The starting design is a nanobody directed at a nucleoside kinase from Bacillaceae.

Target: MIITYPLFIVTGISGSGKSATSLELQKIMVDLNVNVFDMDLIVNDENYQQACDNWLKIAYYSAYSGRYTVLFGHVPDPYNIEICDHFPFFSPVHYLHLYCNDEARTERLTARGKWTEKSIEYMNALSEKLVLEAQTSSPPIPAIDTSFTSPSQVAKLIKTWILKNFPK

Starting nanobody: DVQLVESGGGLVQPGGSLRLSCAASESIFRDSAMAWYRQGPGEQRELVAVITSSGSTEYADSVKGRFTISRDNAKNMVYLLMSNLRPEDTAVYYCNRSGNGPWGQGTQVTVSS

Predicted complex (target, then binder):
Amino acid sequence: MIITYPLFIVTGISGSGKSATSLELQKIMVDLNVNVFDMDLIVNDENYQQACDNWLKIAYYSAYSGRYTVLFGHVPDPYNIEICDHFPFFSPVHYLHLYCNDEARTERLTARGKWTEKSIEYMNALSEKLVLEAQTSSPPIPAIDTSFTSPSQVAKLIKTWILKNFPK
Amino acid sequence: DVQLVESGGGLVQPGGSLRLSCAASESIFRDSAMAWYRQGPGEQRELVAVITSSGSTEYADSVKGRFTISRDNAKNMVYLLMSNLRPEDTAVYYCNRSGNGPWGQGTQVTVSS
Repeated sequence: MIITYPLFIVTGISGSGKSATSLELQKIMVDLNVNVFDMDLIVNDENYQQACDNWLKIAYYSAYSGRYTVLFGHVPDPYNIEICDHFPFFSPVHYLHLYCNDEARTERLTARGKWTEKSIEYMNALSEKLVLEAQTSSPPIPAIDTSFTSPSQVAKLIKTWILKNFPK
Repeated sequence: DVQLVESGGGLVQPGGSLRLSCAASESIFRDSAMAWYRQGPGEQRELVAVITSSGSTEYADSVKGRFTISRDNAKNMVYLLMSNLRPEDTAVYYCNRSGNGPWGQGTQVTVSS
């Protein structure tokens, strides 16, 4: 019994506001049959690839039971959500990218207290690369700048995007 | 850059057999679960069969017992052996690791008396 379901993936690296946004989205999606999960909740470096497939299993069985899923997270190289055993069971997969400017990222990561200047510089460069990749993707991946927009307002934009892409 | 090439389709009578082939680029095929999808006239594309990188398989109920998916990891090839074909199996067949694309041209299977 194989039925495909839509899947929603909101990408964003550390400092992009993805965690705060996911919490706000969860609050405003409570009356809909939608799960909102942060992929970082059950991963570490040694099991990222298996954790990606575990998230897809959860999303699939949730959809089978009538609940679609929004996954928040950035899957770093060399891991790849698209090679997971359960990825073929989703059609379509909708991507959206969260990013912020370097100043906002630096402020947010510095406030966390575990980030070195060198690691923040790396994340700034990675963010620029990912924004370009979203813009040049086919089709282009929509992106939301979180630099000056509160997590609650970003969540409202994401909700609109989800509802626009709900199957009829 | 050609990423997916499906072949082996054709016109066949009900009860007949066909073997579809998919040549995939290394970048799509390596370590991936691979699948066959099909799209009938006026229909949405649907998942037909999945084979994981380790070789485990799953099938749509409509094709269980009639279709067999297999893979050759050394050649980056995926196959769909279709037996006891029915008119409702008429579709363009696509292979991929993703229901999102990118898609090859597909291969047409037409089951008609």

Residues are numbered sequentially along each chain, without an antibody numbering scheme. All structures here are computed, so every effect on binding is a prediction, not a measurement.

The binder sits across target residues 82 to 93. Its Ala33, Ala35, Tyr37 and Val50 surround target Pro88, while its Leu47 and Asp61 reach the target's N-terminus. In CDR3, Arg97 forms a salt bridge with target Glu82, and Gly99 and Asn100 hydrogen-bond to target Ser91 and Val93. Each step mutates the working design, the best binder so far.

## Step 1

What do p.Ala35Leu, p.Arg97Tyr and p.Gly99Leu do to affinity? They lower predicted affinity sharply.

No reliable pose emerges. Leucine may crowd target Pro88 at position 35 or disturb the backbone bond from position 99 to target Ser91, and tyrosine cannot replace Arg97's salt bridge.

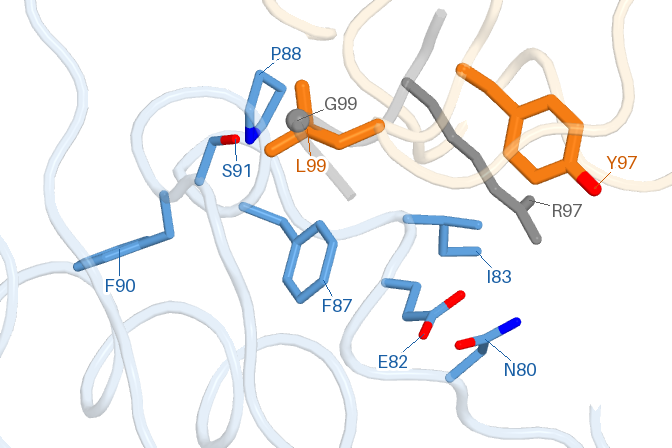
Here p.Arg97Tyr and p.Gly99Leu appear near target Glu82, Phe87 and Ser91, with old side chains gray, new ones orange and target residues blue. Each close-up shows one of several predicted models, with close polar atoms joined by dashes; the text counts only contacts that most of the models share.

## Step 2

How would you characterise binding after p.Ser53Ala, p.Arg97Tyr and p.Ser98Lys? The prediction is impaired binding.

Tyr97 only grazes the target. Lys98 takes over the salt bridge to target Glu82 but gives up serine's packing on target Phe87, so relocating the charge seems not to compensate. Position 53 still just brushes target Asp85.

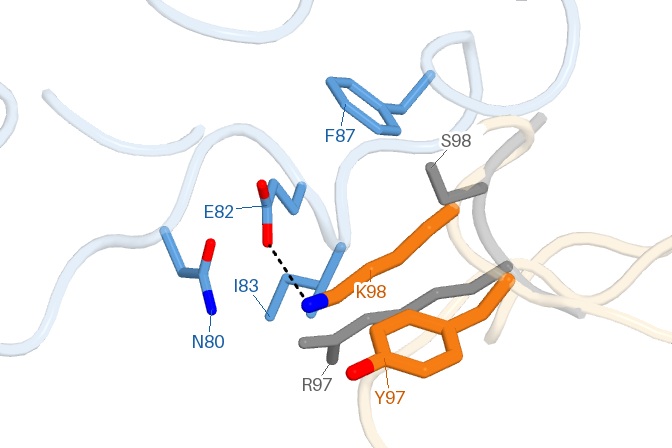
The mutations p.Arg97Tyr and p.Ser98Lys are shown with target Glu82 and Phe87.

## Step 3

With p.Ala35Ile, p.Arg97Tyr and p.Asn100Asp, does the binder hold on differently? Yes, it is predicted to lose much of its hold.

The pose is uncertain. As in step 1, a larger side chain beside target Pro88 accompanies removal of Arg97's charge, and either could be responsible.

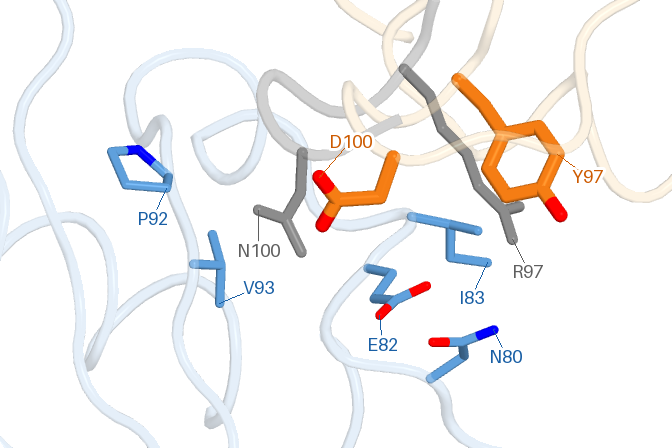
This view shows p.Arg97Tyr and p.Asn100Asp with target Glu82, Pro92 and Val93.

## Step 4

Do p.Val50Ile, p.Tyr59Phe and p.Asn100Asp hurt binding? Yes, they hurt modelled binding.

Ile50 keeps valine's packing on target Pro88 and Phe89 and adds target Ile2, which position 59 still only skims. Asp100 keeps the hydrogen bond to target Val93's backbone, adds one to Ser91, and shifts its packing from Val93 to Ser91 and Pro92. These contacts do not explain the decline.

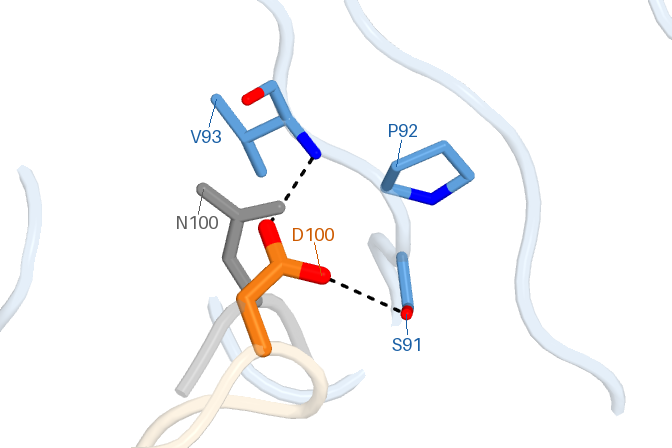
Target Ser91, Pro92 and Val93 are drawn around p.Asn100Asp.

## Step 5

Would a variant with p.Ala33Ile, p.Glu58Arg and p.Gly99Leu bind more weakly or more strongly? Much more weakly, the prediction says.

It has no dependable pose. Ala33 lies against target Asp85 and Pro88, where a branched side chain may not fit. The charge reversal beside target Phe89 and the loss of a flexible glycine are also suspects.

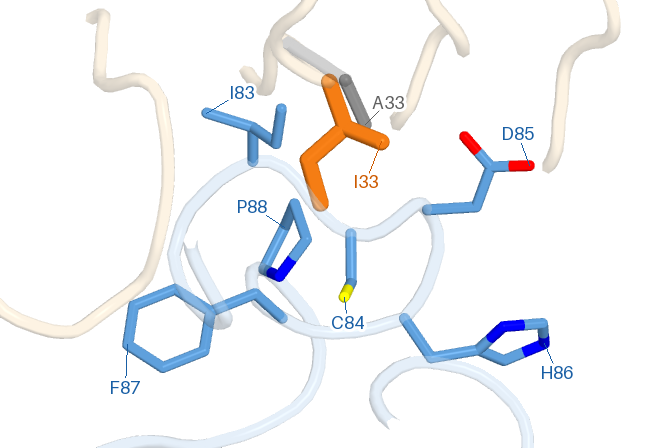
Laid onto the earlier design's pose, p.Ala33Ile appears beside target Asp85 and Pro88.

## Step 6

Would p.Asp31Ala, p.Ala33Gly and p.Tyr59Leu be a move backward? No, predicted binding more or less stands still.

Positions 31 and 59 remain marginal. Gly33 loses alanine's packing on target Asp85 and Pro88, but binder Ile28 now packs on target Ile83 and binder Ser53 hydrogen-bonds to target Asp85, which may balance the loss. The starting design stays in place.

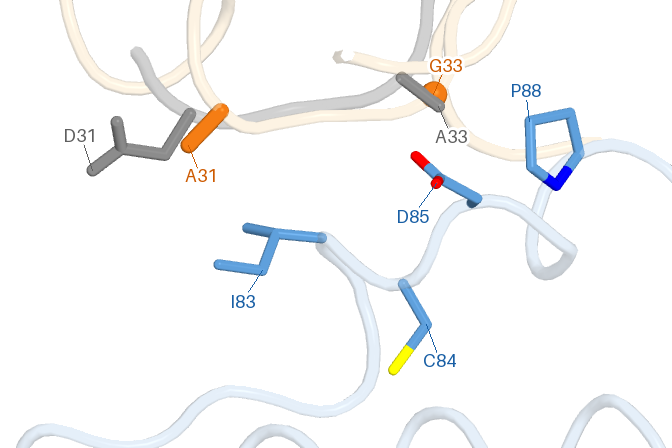
The mutations p.Ala33Gly and p.Asp31Ala are shown with target Ile83, Asp85 and Pro88.

## Step 7

What do p.Ser32Met, p.Thr52Arg and p.Asn100Asp do to affinity? They raise predicted affinity, and all three are carried forward.

Arg52 keeps threonine's packing on target Asp85 and reaches on to pack against Phe89 and hydrogen-bond to His86. Asp100 again engages target Ser91, Pro92 and Val93. Binder Ala33 and Ser53 gain hydrogen bonds to target Asp85, although Met32 only brushes target Ile83 and Ala35 stops packing on target Pro88. The added polar contacts plausibly outweigh the lost packing.

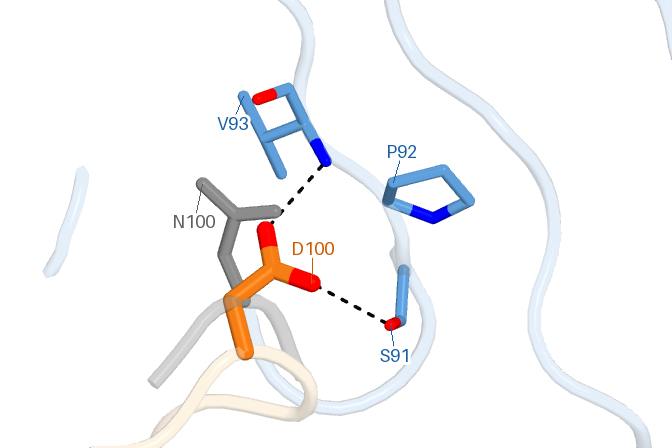
This view shows p.Asn100Asp against target Ser91, Pro92 and Val93.

## Step 8

How would you characterise binding after p.Arg30Ser, p.Arg52Thr and p.Asp100Asn? Modelled binding is severely impaired.

Position 30 has no steady contact either way. Thr52 gives up target His86 and Phe89, and Asn100 gives up target Ser91 and Pro92. Hydrogen bonds from binder Ala33 to target Asp85 and binder Glu58 to target Tyr60 also disappear. Either reversion could account for the drop.

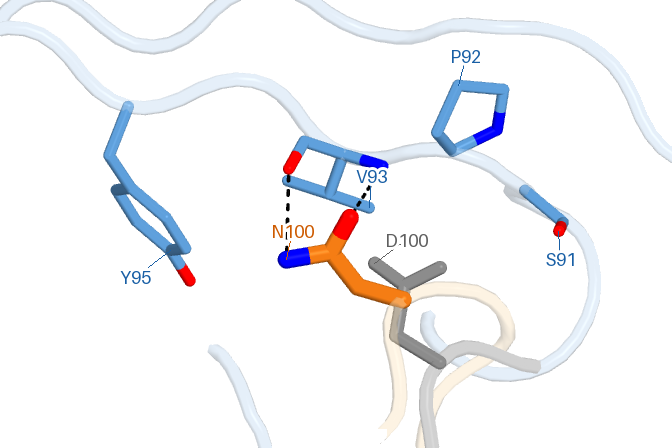
Target Ser91, Pro92 and Val93 are drawn around p.Asp100Asn.

## Step 9

With p.Ser53Leu, p.Tyr59Glu and p.Arg97Ile, does the binder hold on differently? Yes, its expected hold is far weaker.

No trustworthy pose is found. Leucine lacks the hydroxyl that Ser53 offers target Asp85. Tyr59 and Arg97 make only light contact in this working design, so their part is unclear.

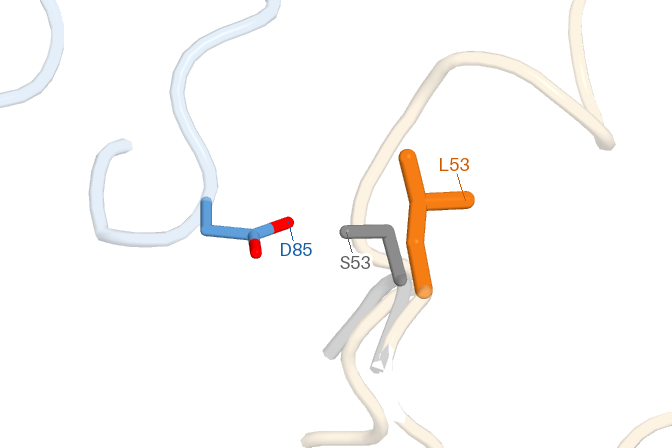
Laid onto the earlier design's pose, p.Ser53Leu appears beside target Asp85.

## Step 10

Do p.Arg52Lys, p.Ser53Thr and p.Asp100His hurt binding? Yes, they hurt predicted binding badly.

The pose becomes unreliable. Lysine keeps the charge and threonine the hydroxyl, but their shapes may suit target Asp85 and His86 less well. Histidine also puts a ring where aspartate bonded to target Ser91 and Val93.

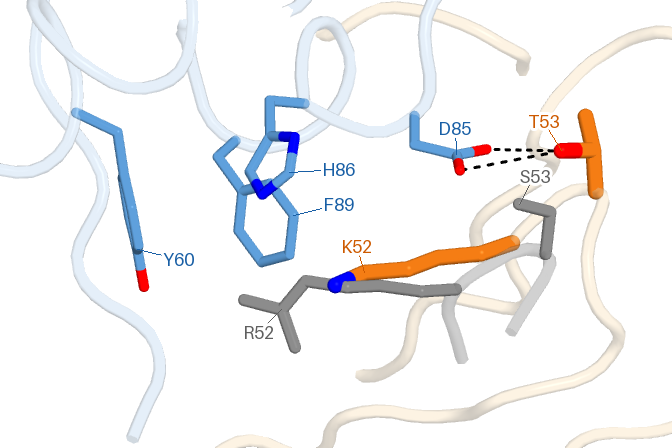
The mutations p.Arg52Lys and p.Ser53Thr are shown with target Asp85, His86 and Phe89.

## Step 11

Would a variant with p.Ser53Lys, p.Ser98Met and p.Asp100Leu bind more weakly or more strongly? It is expected to bind far more weakly.

It finds no convincing pose. Leucine's side chain cannot make Asp100's hydrogen bonds, and long side chains replace the small serines beside target Asp85 and Phe87, possibly crowding both sites.

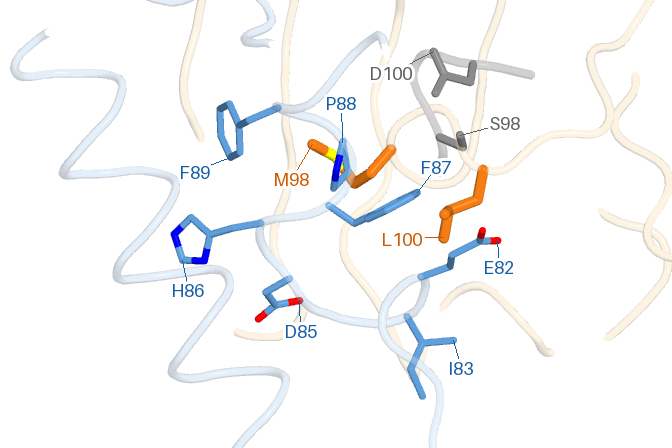
Laid onto the earlier design's pose, p.Asp100Leu and p.Ser98Met appear with target Glu82, Phe87 and Pro88.

## Step 12

Would p.Arg52Ser, p.Ser98Gly and p.Asp100Glu be a move backward? Yes, computed binding worsens greatly.

Ser52 retains only target Asp85, and Gly98 loosens the packing on target Phe87. Glu100 packs on target Pro92 but makes neither of aspartate's hydrogen bonds, suggesting that length matters as well as charge. A restored salt bridge from binder Arg97 to target Glu82 does not rescue the variant.

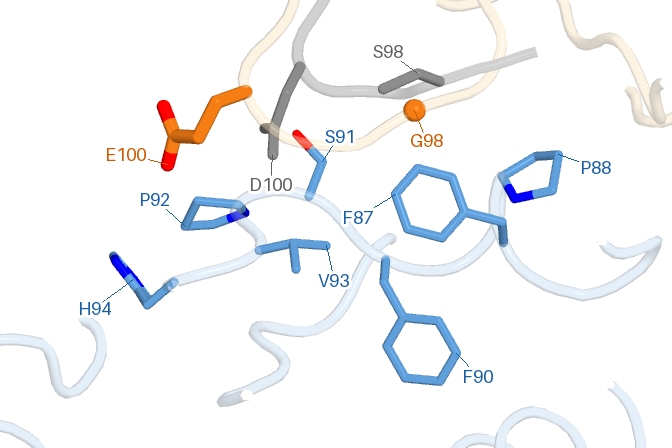
This view shows p.Asp100Glu and p.Ser98Gly with target Phe87, Ser91 and Pro92.

## Step 13

What do p.Ser54Arg, p.Glu58Thr and p.Asp100Leu do to affinity? They cut predicted affinity steeply.

The pose is in doubt. Ser54 only skimmed target Asp85, so the likelier causes are the shorter side chain at 58, where glutamate reached target Tyr60 and Phe89, and a nonpolar residue at 100.

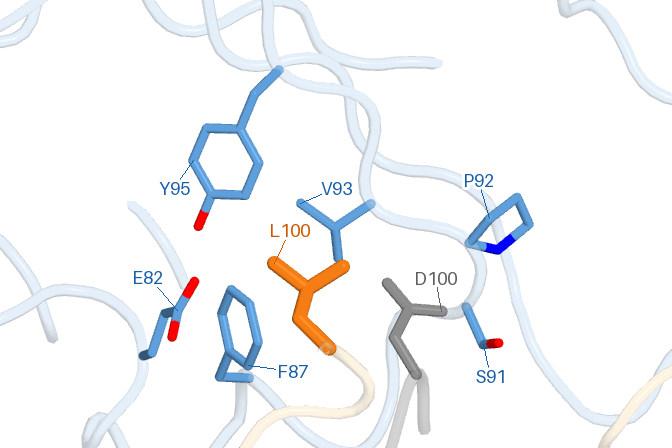
Target Ser91, Pro92 and Val93 are drawn with p.Asp100Leu.

## Step 14

How would you characterise binding after p.Arg52Thr, p.Gly99Ser and p.Asp100Asn? The prediction is heavily impaired binding.

Ser99 trades glycine's backbone bond to target Ser91 for packing there and a bond to target Phe90's backbone. Thr52 and Asn100 shed the same contacts as in step 8, which points to these shared reversions without separating them.

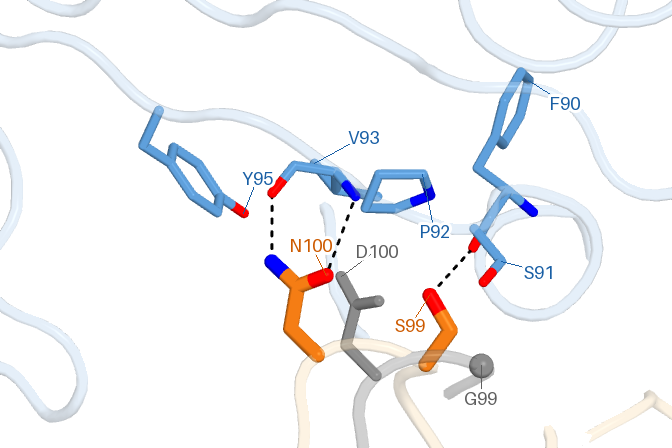
The mutations p.Asp100Asn and p.Gly99Ser are shown with target Phe90, Ser91 and Val93.

## Step 15

With p.Asp31Gly, p.Met32Ala and p.Arg52Thr, does the binder hold on differently? Yes, it is predicted to hold on better, and this becomes the working design.

Gly31 stays peripheral, while Ala32 packs on target Ile83, which methionine only brushed. Thr52 loses target His86 and Phe89, and binder Ala33 and Ser53 lose their bonds to target Asp85. In exchange, binder Ala35 packs on target Pro88 again and binder Arg97 regains its salt bridge to target Glu82.

Arg52 is therefore dispensable here. Unlike steps 8 and 14, this variant keeps Asp100, which suggests that losing it drove those declines, though the accompanying mutations differ.

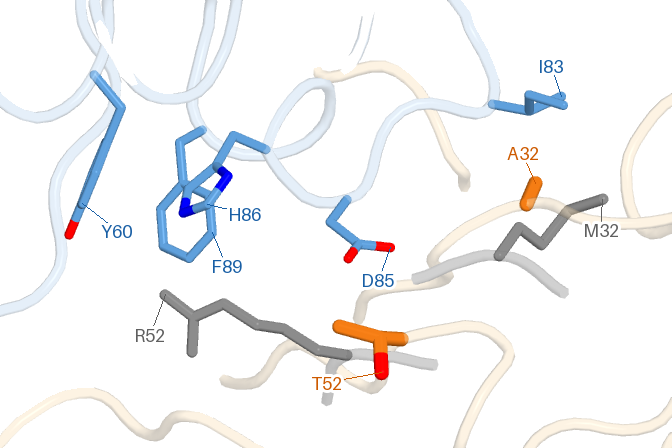
This view shows p.Arg52Thr and p.Met32Ala with target Ile83, Asp85, His86 and Phe89.

## Step 16

Do p.Ala33Gln, p.Thr52Ser and p.Asp100Asn hurt binding? Yes, modelled binding suffers greatly.

No pose is dependable. Glutamine may be too large against target Asp85 and Pro88, serine offers less packing surface than threonine, and asparagine has not bonded to target Ser91 in earlier poses.

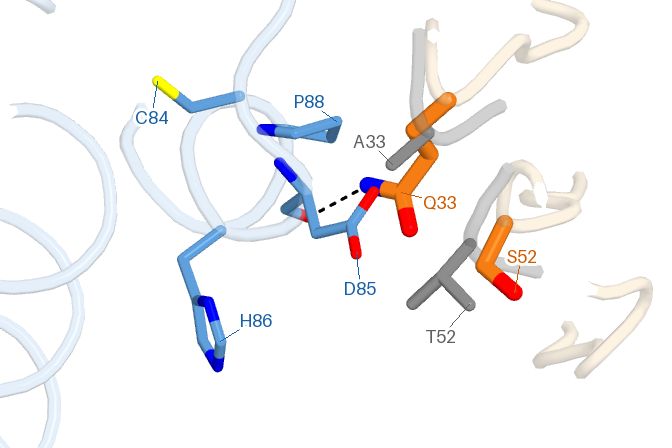
Target Asp85 and Pro88 are drawn with p.Ala33Gln and p.Thr52Ser.

## Step 17

Would a variant with p.Ala32Phe, p.Ala35Leu and p.Tyr59Ala bind more weakly or more strongly? Far more weakly, by prediction.

Its pose is unresolved. Bulky side chains replace alanines that packed on target Ile83 and Pro88, so crowding is plausible. Tyr59 had only glancing contact with target Ile2.

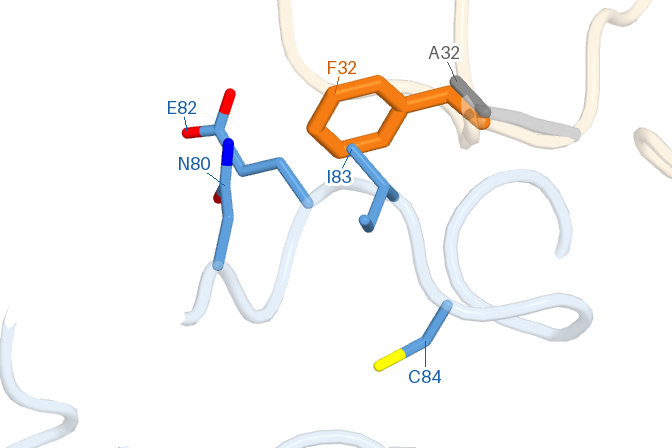
Laid onto the earlier design's pose, p.Ala32Phe appears near target Glu82 and Ile83.

## What the target wants

The best design comes from step 15 and differs from the start by p.Asp31Gly, p.Ser32Ala and p.Asn100Asp. It has a confidently modelled interface and is predicted to bind far better than the starting design.

Final nanobody: DVQLVESGGGLVQPGGSLRLSCAASESIFRGAAMAWYRQGPGEQRELVAVITSSGSTEYADSVKGRFTISRDNAKNMVYLLMSNLRPEDTAVYYCNRSGDGPWGQGTQVTVSS

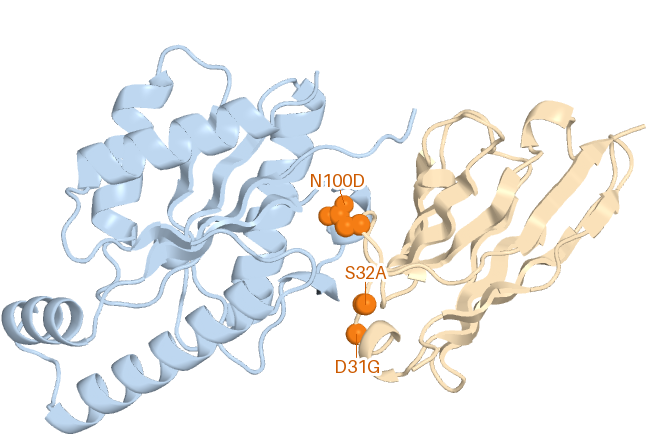
The final complex shows the target in pale blue and the binder in pale orange, with side chains that differ from the start as orange spheres.

The predictions favor small binder side chains at 32, 33 and 35 against target Ile83, Asp85 and Pro88. Binder Leu47, Val50 and Glu58 pack around target Phe89, while Tyr37 and Asp61 bond to the backbone of target Pro88 and Met1. Position 52 can be threonine or arginine, depending on the other residues.

In CDR3, they favor Arg97 facing target Glu82, a small Ser98 on target Phe87, and Gly99 bonding to target Ser91. Position 100 appears to want aspartate, a short acidic side chain that bonds to both target Ser91 and Val93, although it does not guarantee a predicted gain.

They argue against enlarging positions 33 and 35, placing leucine at 99, or replacing Arg97 or Asp100. Because mutations always come in groups, each of these preferences remains an inference.